Student: What are we starting from?

Tutor: The target is an archaeal HTH iclR-type domain-containing protein, possibly just one domain of it: MSDTKIFRRMPRKLLEKVAALPDMLKEPFVALYCLESSLNRPVKAAEVAKHIGKARAYTHSLLLQLERLGLVKTSKKGKVKLFSINPERGKKE

The starting design is a 90-residue minibinder: SNLLMKLKKRLFKKIVKRTFPINKKEIIKIAKKEGMSKDEITELATQTLGNAIDAAAEATGGEMNDETDEKNEAVELSVKITEEIVAAVQ

This is the structural model for those sequences.
Amino acid sequence: MSDTKIFRRMPRKLLEKVAALPDMLKEPFVALYCLESSLNRPVKAAEVAKHIGKARAYTHSLLLQLERLGLVKTSKKGKVKLFSINPERGKKE
Amino acid sequence: SNLLMKLKKRLFKKIVKRTFPINKKEIIKIAKKEGMSKDEITELATQTLGNAIDAAAEATGGEMNDETDEKNEAVELSVKITEEIVAAVQ
């Protein structure tokens, strides 16, 4: 599924949160959403960086900033740090 | 696992610890002089500190990757320093 098609399926409430982000955080967030959807697994910082054509440590920092905002979560598989969209955002009571 | 990799990791950390305070002071100086916004400061700091991490990784043989604890710790520290810079400029 292409990035455009995946992006069009993003929930409206999530899209509203993305629109409110600082511009520098929009691209890595959307890339993470698309990559996670396509791969059906949490994503490495290096994979997001490659997808958006940005430096590795820069991209990793942006993902951590998104995590501090509650939009992204981290996990580990062995020593590998992984990133995914925070599922609690999509949940209601 | 081997001695050479342990020495490269130690050198990487030394470079980061030496470089980050210098970058922090310089960015604060620039931000105050230019009257930069929070978003502008955050972008400049994120890019500058990220470049420093990638440069340190390259200088130690390019073997510091996203699975290397020392590199991951440096990125986490860079986010904290970015927040400190924003706070210092306010």
């Amino acid at each position: 599924m292409s990035d455009t098609k995946i992006f069009r399926r993003m929930p409206r409430k999530l899209l509203e949160k993305v629109a409110a982000l600082p511009d520098m955080l929009k691209e890595p967030f959307v890339a993470l959403y698309c990559l996670e959807s396509s791969l059906n697994r949490p994503v490495k910082a290096a994979e997001v960086a490659k997808h958006i054509g940005k430096a590795r440590a820069y991209t990793h920092s942006l993902l951590l900033q998104l995590e501090r905002l509650g939009l992204v979560k981290t996990s580990k598989k062995g020593k590998v740090k992984l990133f995914s969209i925070n599922p609690e955002r999509g949940k209601k009571e | 696992s081997n001695l050479l990799m342990k020495l490269k990791k130690r050198l990487f950390k030394k470079i980061v610890k030496r470089t980050f305070p210098i970058n922090k002071k310089e960015i604060i100086k620039i931000a105050k002089k230019e009257g930069m916004s929070k978003d502008e400061i955050t972008e400049l700091a994120t890019q500058t500190l990220g470049n420093a991490i990638d440069a340190a990784a390259e200088a130690t043989g390019g073997e510091m990757n996203d699975e290397t604890d020392e590199k991951n710790e440096a990125v986490e520290l860079s986010v904290k320093i970015t927040e400190e810079i924003v706070a210092a400029v306010q």

Student: Where do they meet?

Tutor: The binder's second and third helices and their connecting loop cover the target's helix from Arg56 to Arg68, reaching its Met24, Ala46 and Lys81 too. All structures and effects here come from a prediction model, and real binding could differ.

Student: What comes of arginine in place of the binder's Asp66, with glutamine in place of Asp69?

Tutor: Asp66, in the loop, hydrogen-bonds to the target's Ala46 backbone; Asp69 grazes its Lys76. Predicted affinity is lower. Both contacts disappear, and arginine only brushes the target's Arg56. Removing acids beside a basic surface may be the cost.

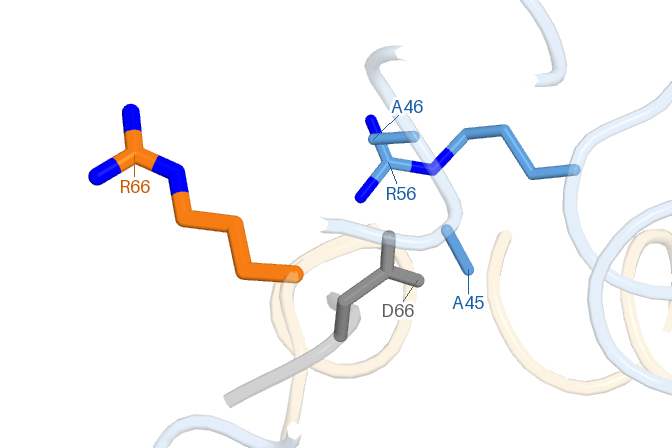
Arginine in place of Asp66, near target Ala46 and Arg56, with the old side chain gray, the new orange and the target blue. In every panel, a dashed line is a polar contact in that particular model; the discussion ignores those that don't recur across predictions.

Student: And proline in place of Met64?

Tutor: This loop methionine has no stable partner, yet the mutant's predicted affinity is lower. Proline skims the target's Arg56, while binder Asp54 lets go of target Ala57, perhaps because a stiffer loop shifts the fit.

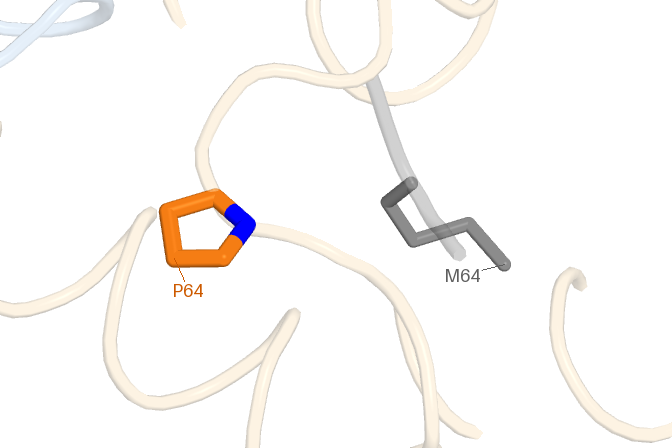
Proline in place of Met64, with the old binder overlaid on the new pose.

Student: Asparagine in place of Thr42, with tryptophan in place of Glu76?

Tutor: Thr42 rests on the target's Met24; Glu76 touches its Leu64 and forms a salt bridge with Lys81. Predicted affinity hardly moves. Both nonpolar contacts survive, and asparagine's new hydrogen bond to target Gln65 may offset the lost bridge.

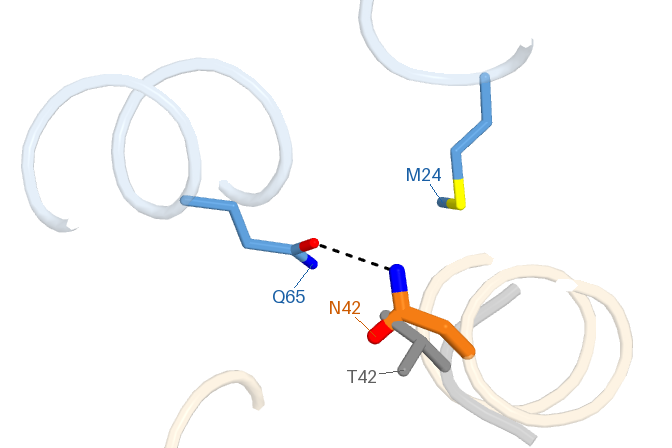
Asparagine in place of Thr42, beside target Met24 and Gln65.

Student: Glutamate in place of Asp66, and threonine in place of Val79?

Tutor: Asp66 holds the target's Ala46 backbone, and Val79 nestles against its Ser61, Leu64 and Arg68. Predicted affinity comes out lower. Threonine hydrogen-bonds to Arg68, but glutamate loses Ala46. That loss, or a polar group beside Leu64, could be responsible.

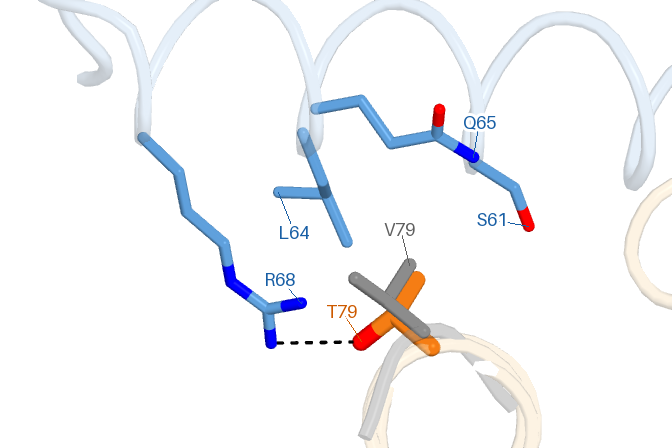
Threonine in place of Val79, among target Ser61, Leu64 and Arg68.

Student: What about isoleucine in place of Glu43 and glutamine in place of Ile53?

Tutor: On the second helix, Glu43 touches the target's Met24 and hydrogen-bonds to its Tyr58, while Ile53 covers its Ala57. Predicted affinity is far lower, with no reliable pose. Each substitution reverses a side chain's polarity, so either might spoil the match.

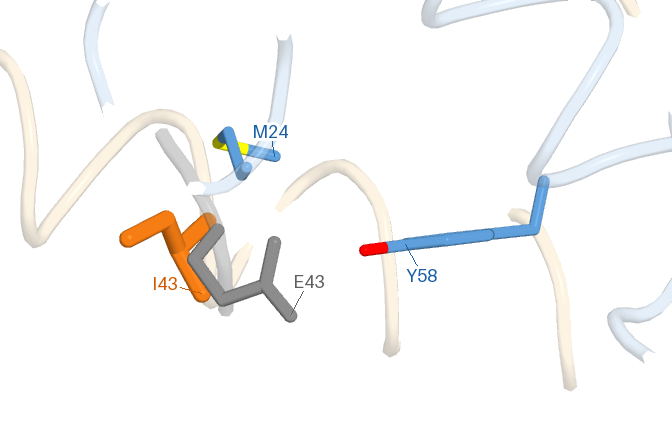
Isoleucine in place of Glu43, with target Met24 and Tyr58.

Student: Glutamine in place of Asn72?

Tutor: Asn72, on the third helix, leans on the target's His60. Predicted affinity is higher, making this the working design. Glutamine hydrogen-bonds to the target's Lys79 backbone, probably thanks to its extra length. Binder Asp66 and Asp69 also gain salt bridges to target Arg56 and Lys79, respectively.

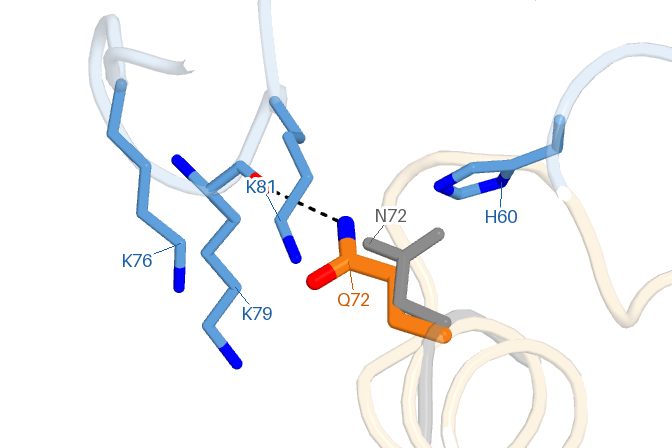
Glutamine in place of Asn72, near target His60, Lys76 and Lys79.

Student: Glutamate in place of Asp69, asparagine in place of Glu76 and isoleucine in place of Val79?

Tutor: The acids pair with the target's Lys79 and Lys81, and the valine sits against its Leu64. Predicted affinity falls far lower, and placement becomes uncertain. Lost charge or crowding could contribute, but the substitutions cannot be separated.

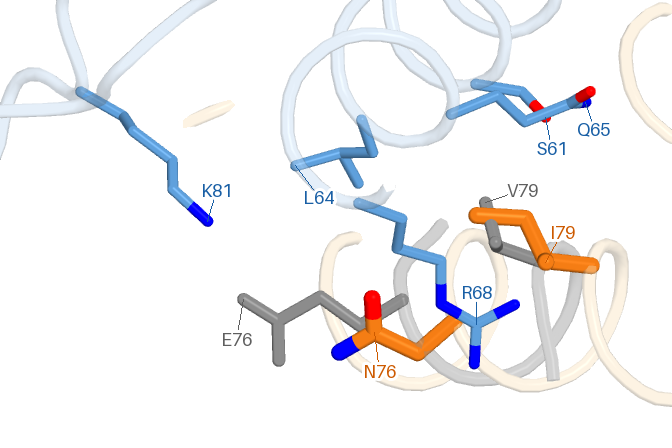
Isoleucine in place of Val79 and asparagine in place of Glu76, with target Leu64, Arg68 and Lys81.

Student: Methionine in place of Gln47, with glutamate in place of Asp69?

Tutor: Gln47 lies against the target's Tyr58, and Asp69 bridges to its Lys79. The mutant has lower predicted affinity. Methionine keeps the ring contact, but glutamate finds no lasting partner, a possible cause.

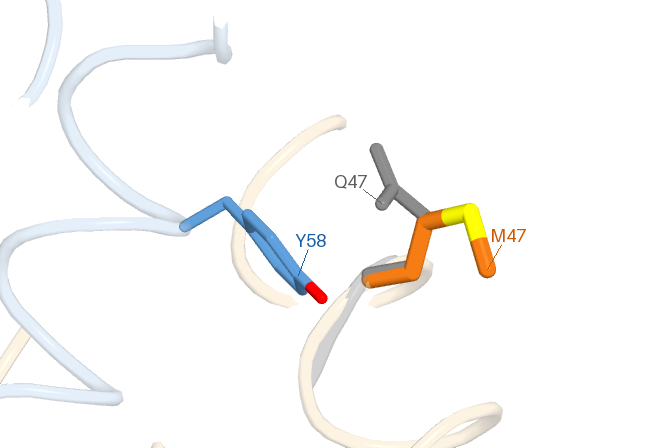
Methionine in place of Gln47, beside target Tyr58.

Student: Suppose glutamate in place of Asp69 comes with aspartate in place of Glu43 and arginine in place of Gln47?

Tutor: Asp69 has that bridge, and the other two meet the target's Tyr58. Predicted affinity is about unchanged. Aspartate preserves Glu43's contacts, and arginine adds a hydrogen bond to Tyr58. That may compensate for the lost bridge, despite the target's like-charged Lys54 nearby.

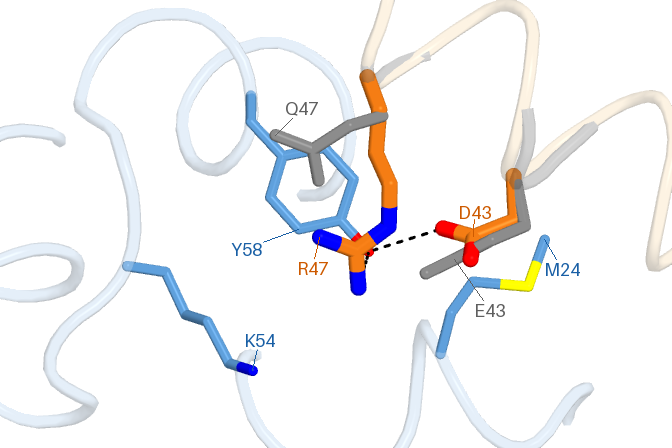
Aspartate in place of Glu43 and arginine in place of Gln47, near target Met24, Lys54 and Tyr58.

Student: Phenylalanine in place of Asp39, glutamine in place of Glu76 and leucine in place of Glu83?

Tutor: Asp39 touches the target's Pro22; the glutamates pair with its Lys81 and Arg68. Predicted affinity is much lower, without a trustworthy pose. Stripping acids plausibly weakens attraction to this positive surface.

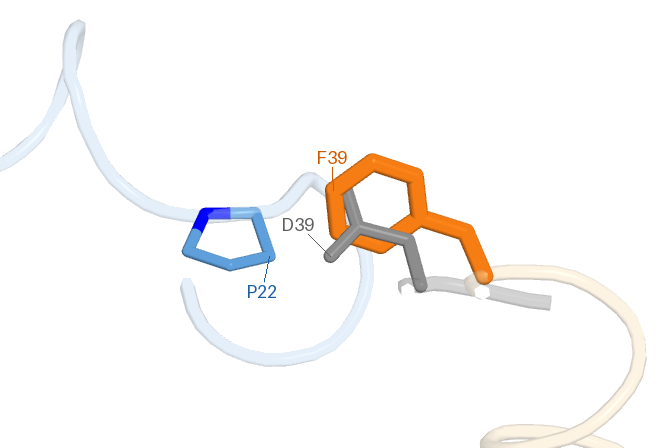
Phenylalanine in place of Asp39, with target Pro22.

Student: Arginine in place of Gly50, valine in place of Asp54 and tyrosine in place of Glu76?

Tutor: Gly50 just reaches the target's Ala57 and Tyr58, Asp54 bonds to its Ala57 backbone, and Glu76 pairs with its Lys81. Predicted affinity is far lower, and no dependable arrangement emerges. Arginine may lack room, and valine's side chain cannot hydrogen-bond.

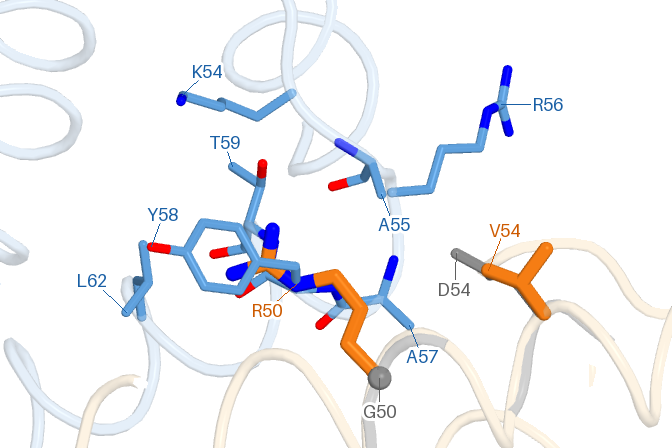
Valine in place of Asp54 and arginine in place of Gly50, overlaid on the earlier pose near target Arg56, Ala57 and Tyr58.

Student: Serine in place of Thr46, and asparagine in place of Lys80?

Tutor: Thr46 contacts the target's Tyr58 and Leu62 and hydrogen-bonds to its Gln65; Lys80 has no regular partner. Predicted affinity is higher, so both join the working design. Serine keeps Tyr58 and Gln65, while asparagine bonds to target Arg68. Removing a positive charge there may help, although binder Asp66 and Asp69 lose their bridges.

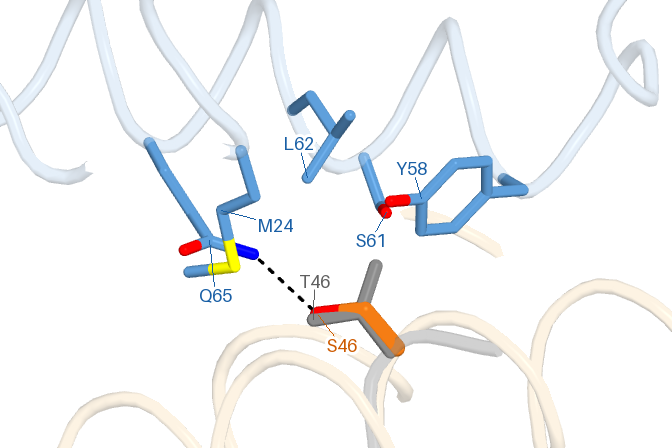
Serine in place of Thr46, among target Tyr58, Leu62 and Gln65.

Student: Isoleucine in place of Thr42, lysine in place of Gln47 and tyrosine in place of Lys71?

Tutor: The first two touch the target's Met24 and Tyr58, respectively; Lys71 grazes its Arg56 and His60. Higher predicted affinity carries all three forward. Isoleucine and lysine retain those partners, and tyrosine lies on target Ala57, bonding to its backbone. That anchor, or isoleucine's greasier fit with methionine, may explain the gain.

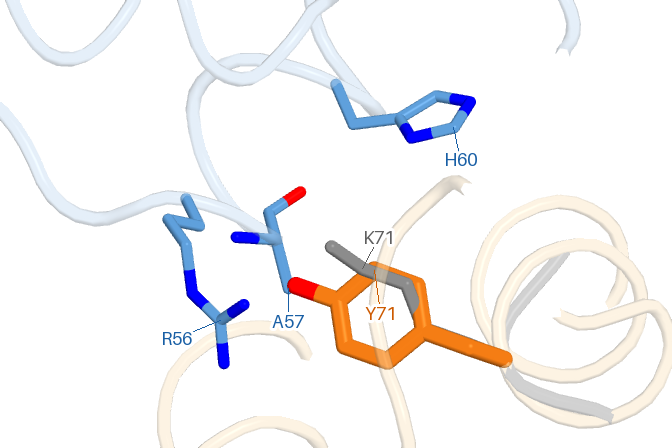
Tyrosine in place of Lys71, near target Arg56, Ala57 and His60.

Student: Aspartate in place of Ser46, glutamate in place of Asp66 and alanine in place of Glu76?

Tutor: Ser46 bonds to the target's Gln65 and Asp66 to its Ala46 backbone; Glu76 now bridges both its Arg68 and Lys81. Predicted affinity ends up far lower. The first two bonds persist, but alanine forfeits the bridges and scarcely reaches target Leu64, making it the likeliest cause, though unproven.

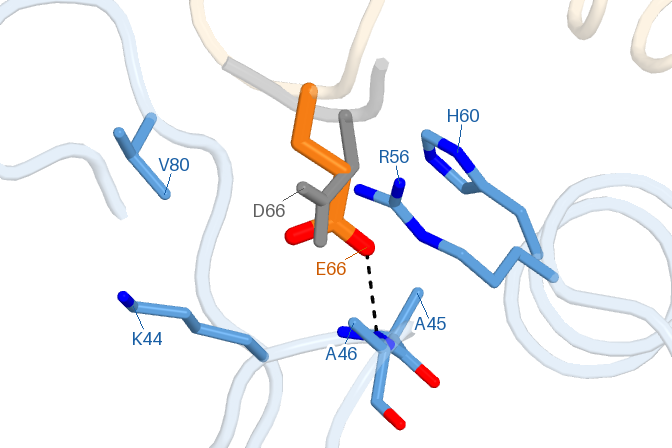
Glutamate in place of Asp66, near target Lys44, Ala46 and Arg56.

Student: Aspartate in place of Glu83?

Tutor: Glu83 forms a salt bridge with the target's Arg68. Predicted affinity stays about level. The shorter acid still makes that bridge, suggesting charge matters more than length here.

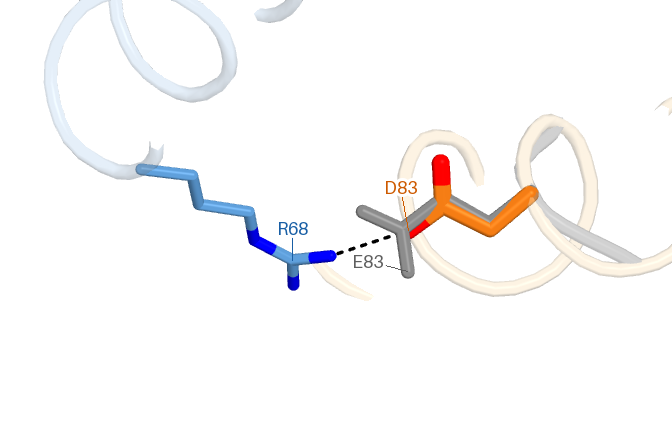
Aspartate in place of Glu83, beside target Arg68.

Student: Glutamate in place of Asp69, lysine in place of Tyr71 and glutamate in place of Val79?

Tutor: Asp69 only skims the target, Tyr71 holds its Ala57, and Val79 fits among its Ser61, Leu64, Gln65 and Arg68. Predicted affinity is much lower, with the pose unresolved. Losing the ring and burying a charge are both plausible penalties.

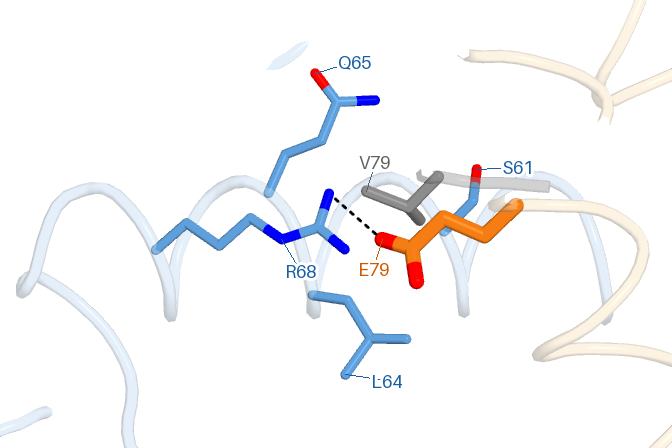
Glutamate in place of Val79, with target Ser61, Leu64, Gln65 and Arg68.

Student: Glutamate in place of Asp54, isoleucine in place of Met64 and aspartate in place of Glu67?

Tutor: Asp54 engages the target's Arg56 and Ala57, Met64 brushes its Arg56, and the binder's Glu67 pairs with its Lys44. Predicted affinity is essentially the same. Isoleucine makes no stable contact, but both salt bridges survive, probably because the charges are conserved.

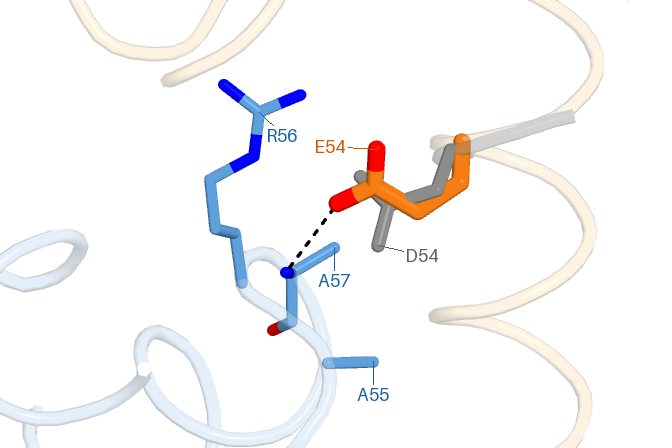
Glutamate in place of Asp54, beside target Arg56 and Ala57.

Student: Which design is best overall?

Tutor: The one carrying Ile42, Ser46, Lys47, Tyr71, Gln72 and Asn80. Its predicted affinity is far higher than the starting design's, and its interface is confidently modelled: SNLLMKLKKRLFKKIVKRTFPINKKEIIKIAKKEGMSKDEIIELASKTLGNAIDAAAEATGGEMNDETDEYQEAVELSVNITEEIVAAVQ

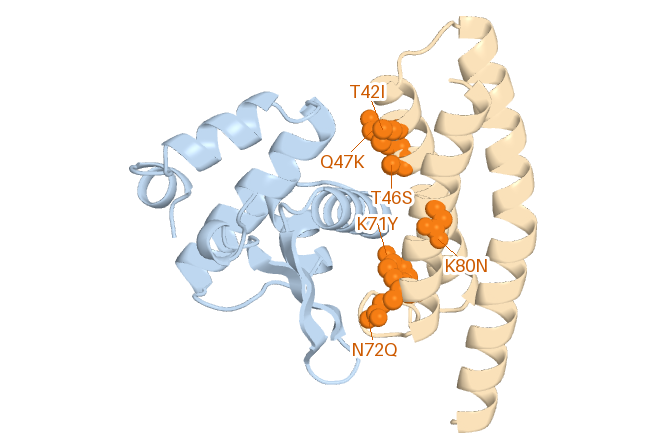
The final complex, target pale blue and binder pale orange, with changed side chains as orange spheres.

Student: So what does this target want?

Tutor: The predictions favor nonpolar cover edged with acids. Binder Ile42 meets target Met24, Ile53 and Tyr71 cover target Ala57, and Val75 and Val79 sit against target Leu64. A small hydroxyl side chain at binder position 46 suits the target's Gln65, and amides at 72 and 80 reach its Lys79 backbone and Arg68. Only glutamine at 72 shows its benefit in isolation.

Acids at binder positions 54, 67, 76 and 83 answer the target's Arg56, Lys44, Lys81 and Arg68; either length seems acceptable at 54, 67 and 83. The predictions discourage proline at 64 and, less certainly because those substitutions come in groups, bulk at 50, polar residues at 53 or 79, and stripping away the acids that face this basic surface.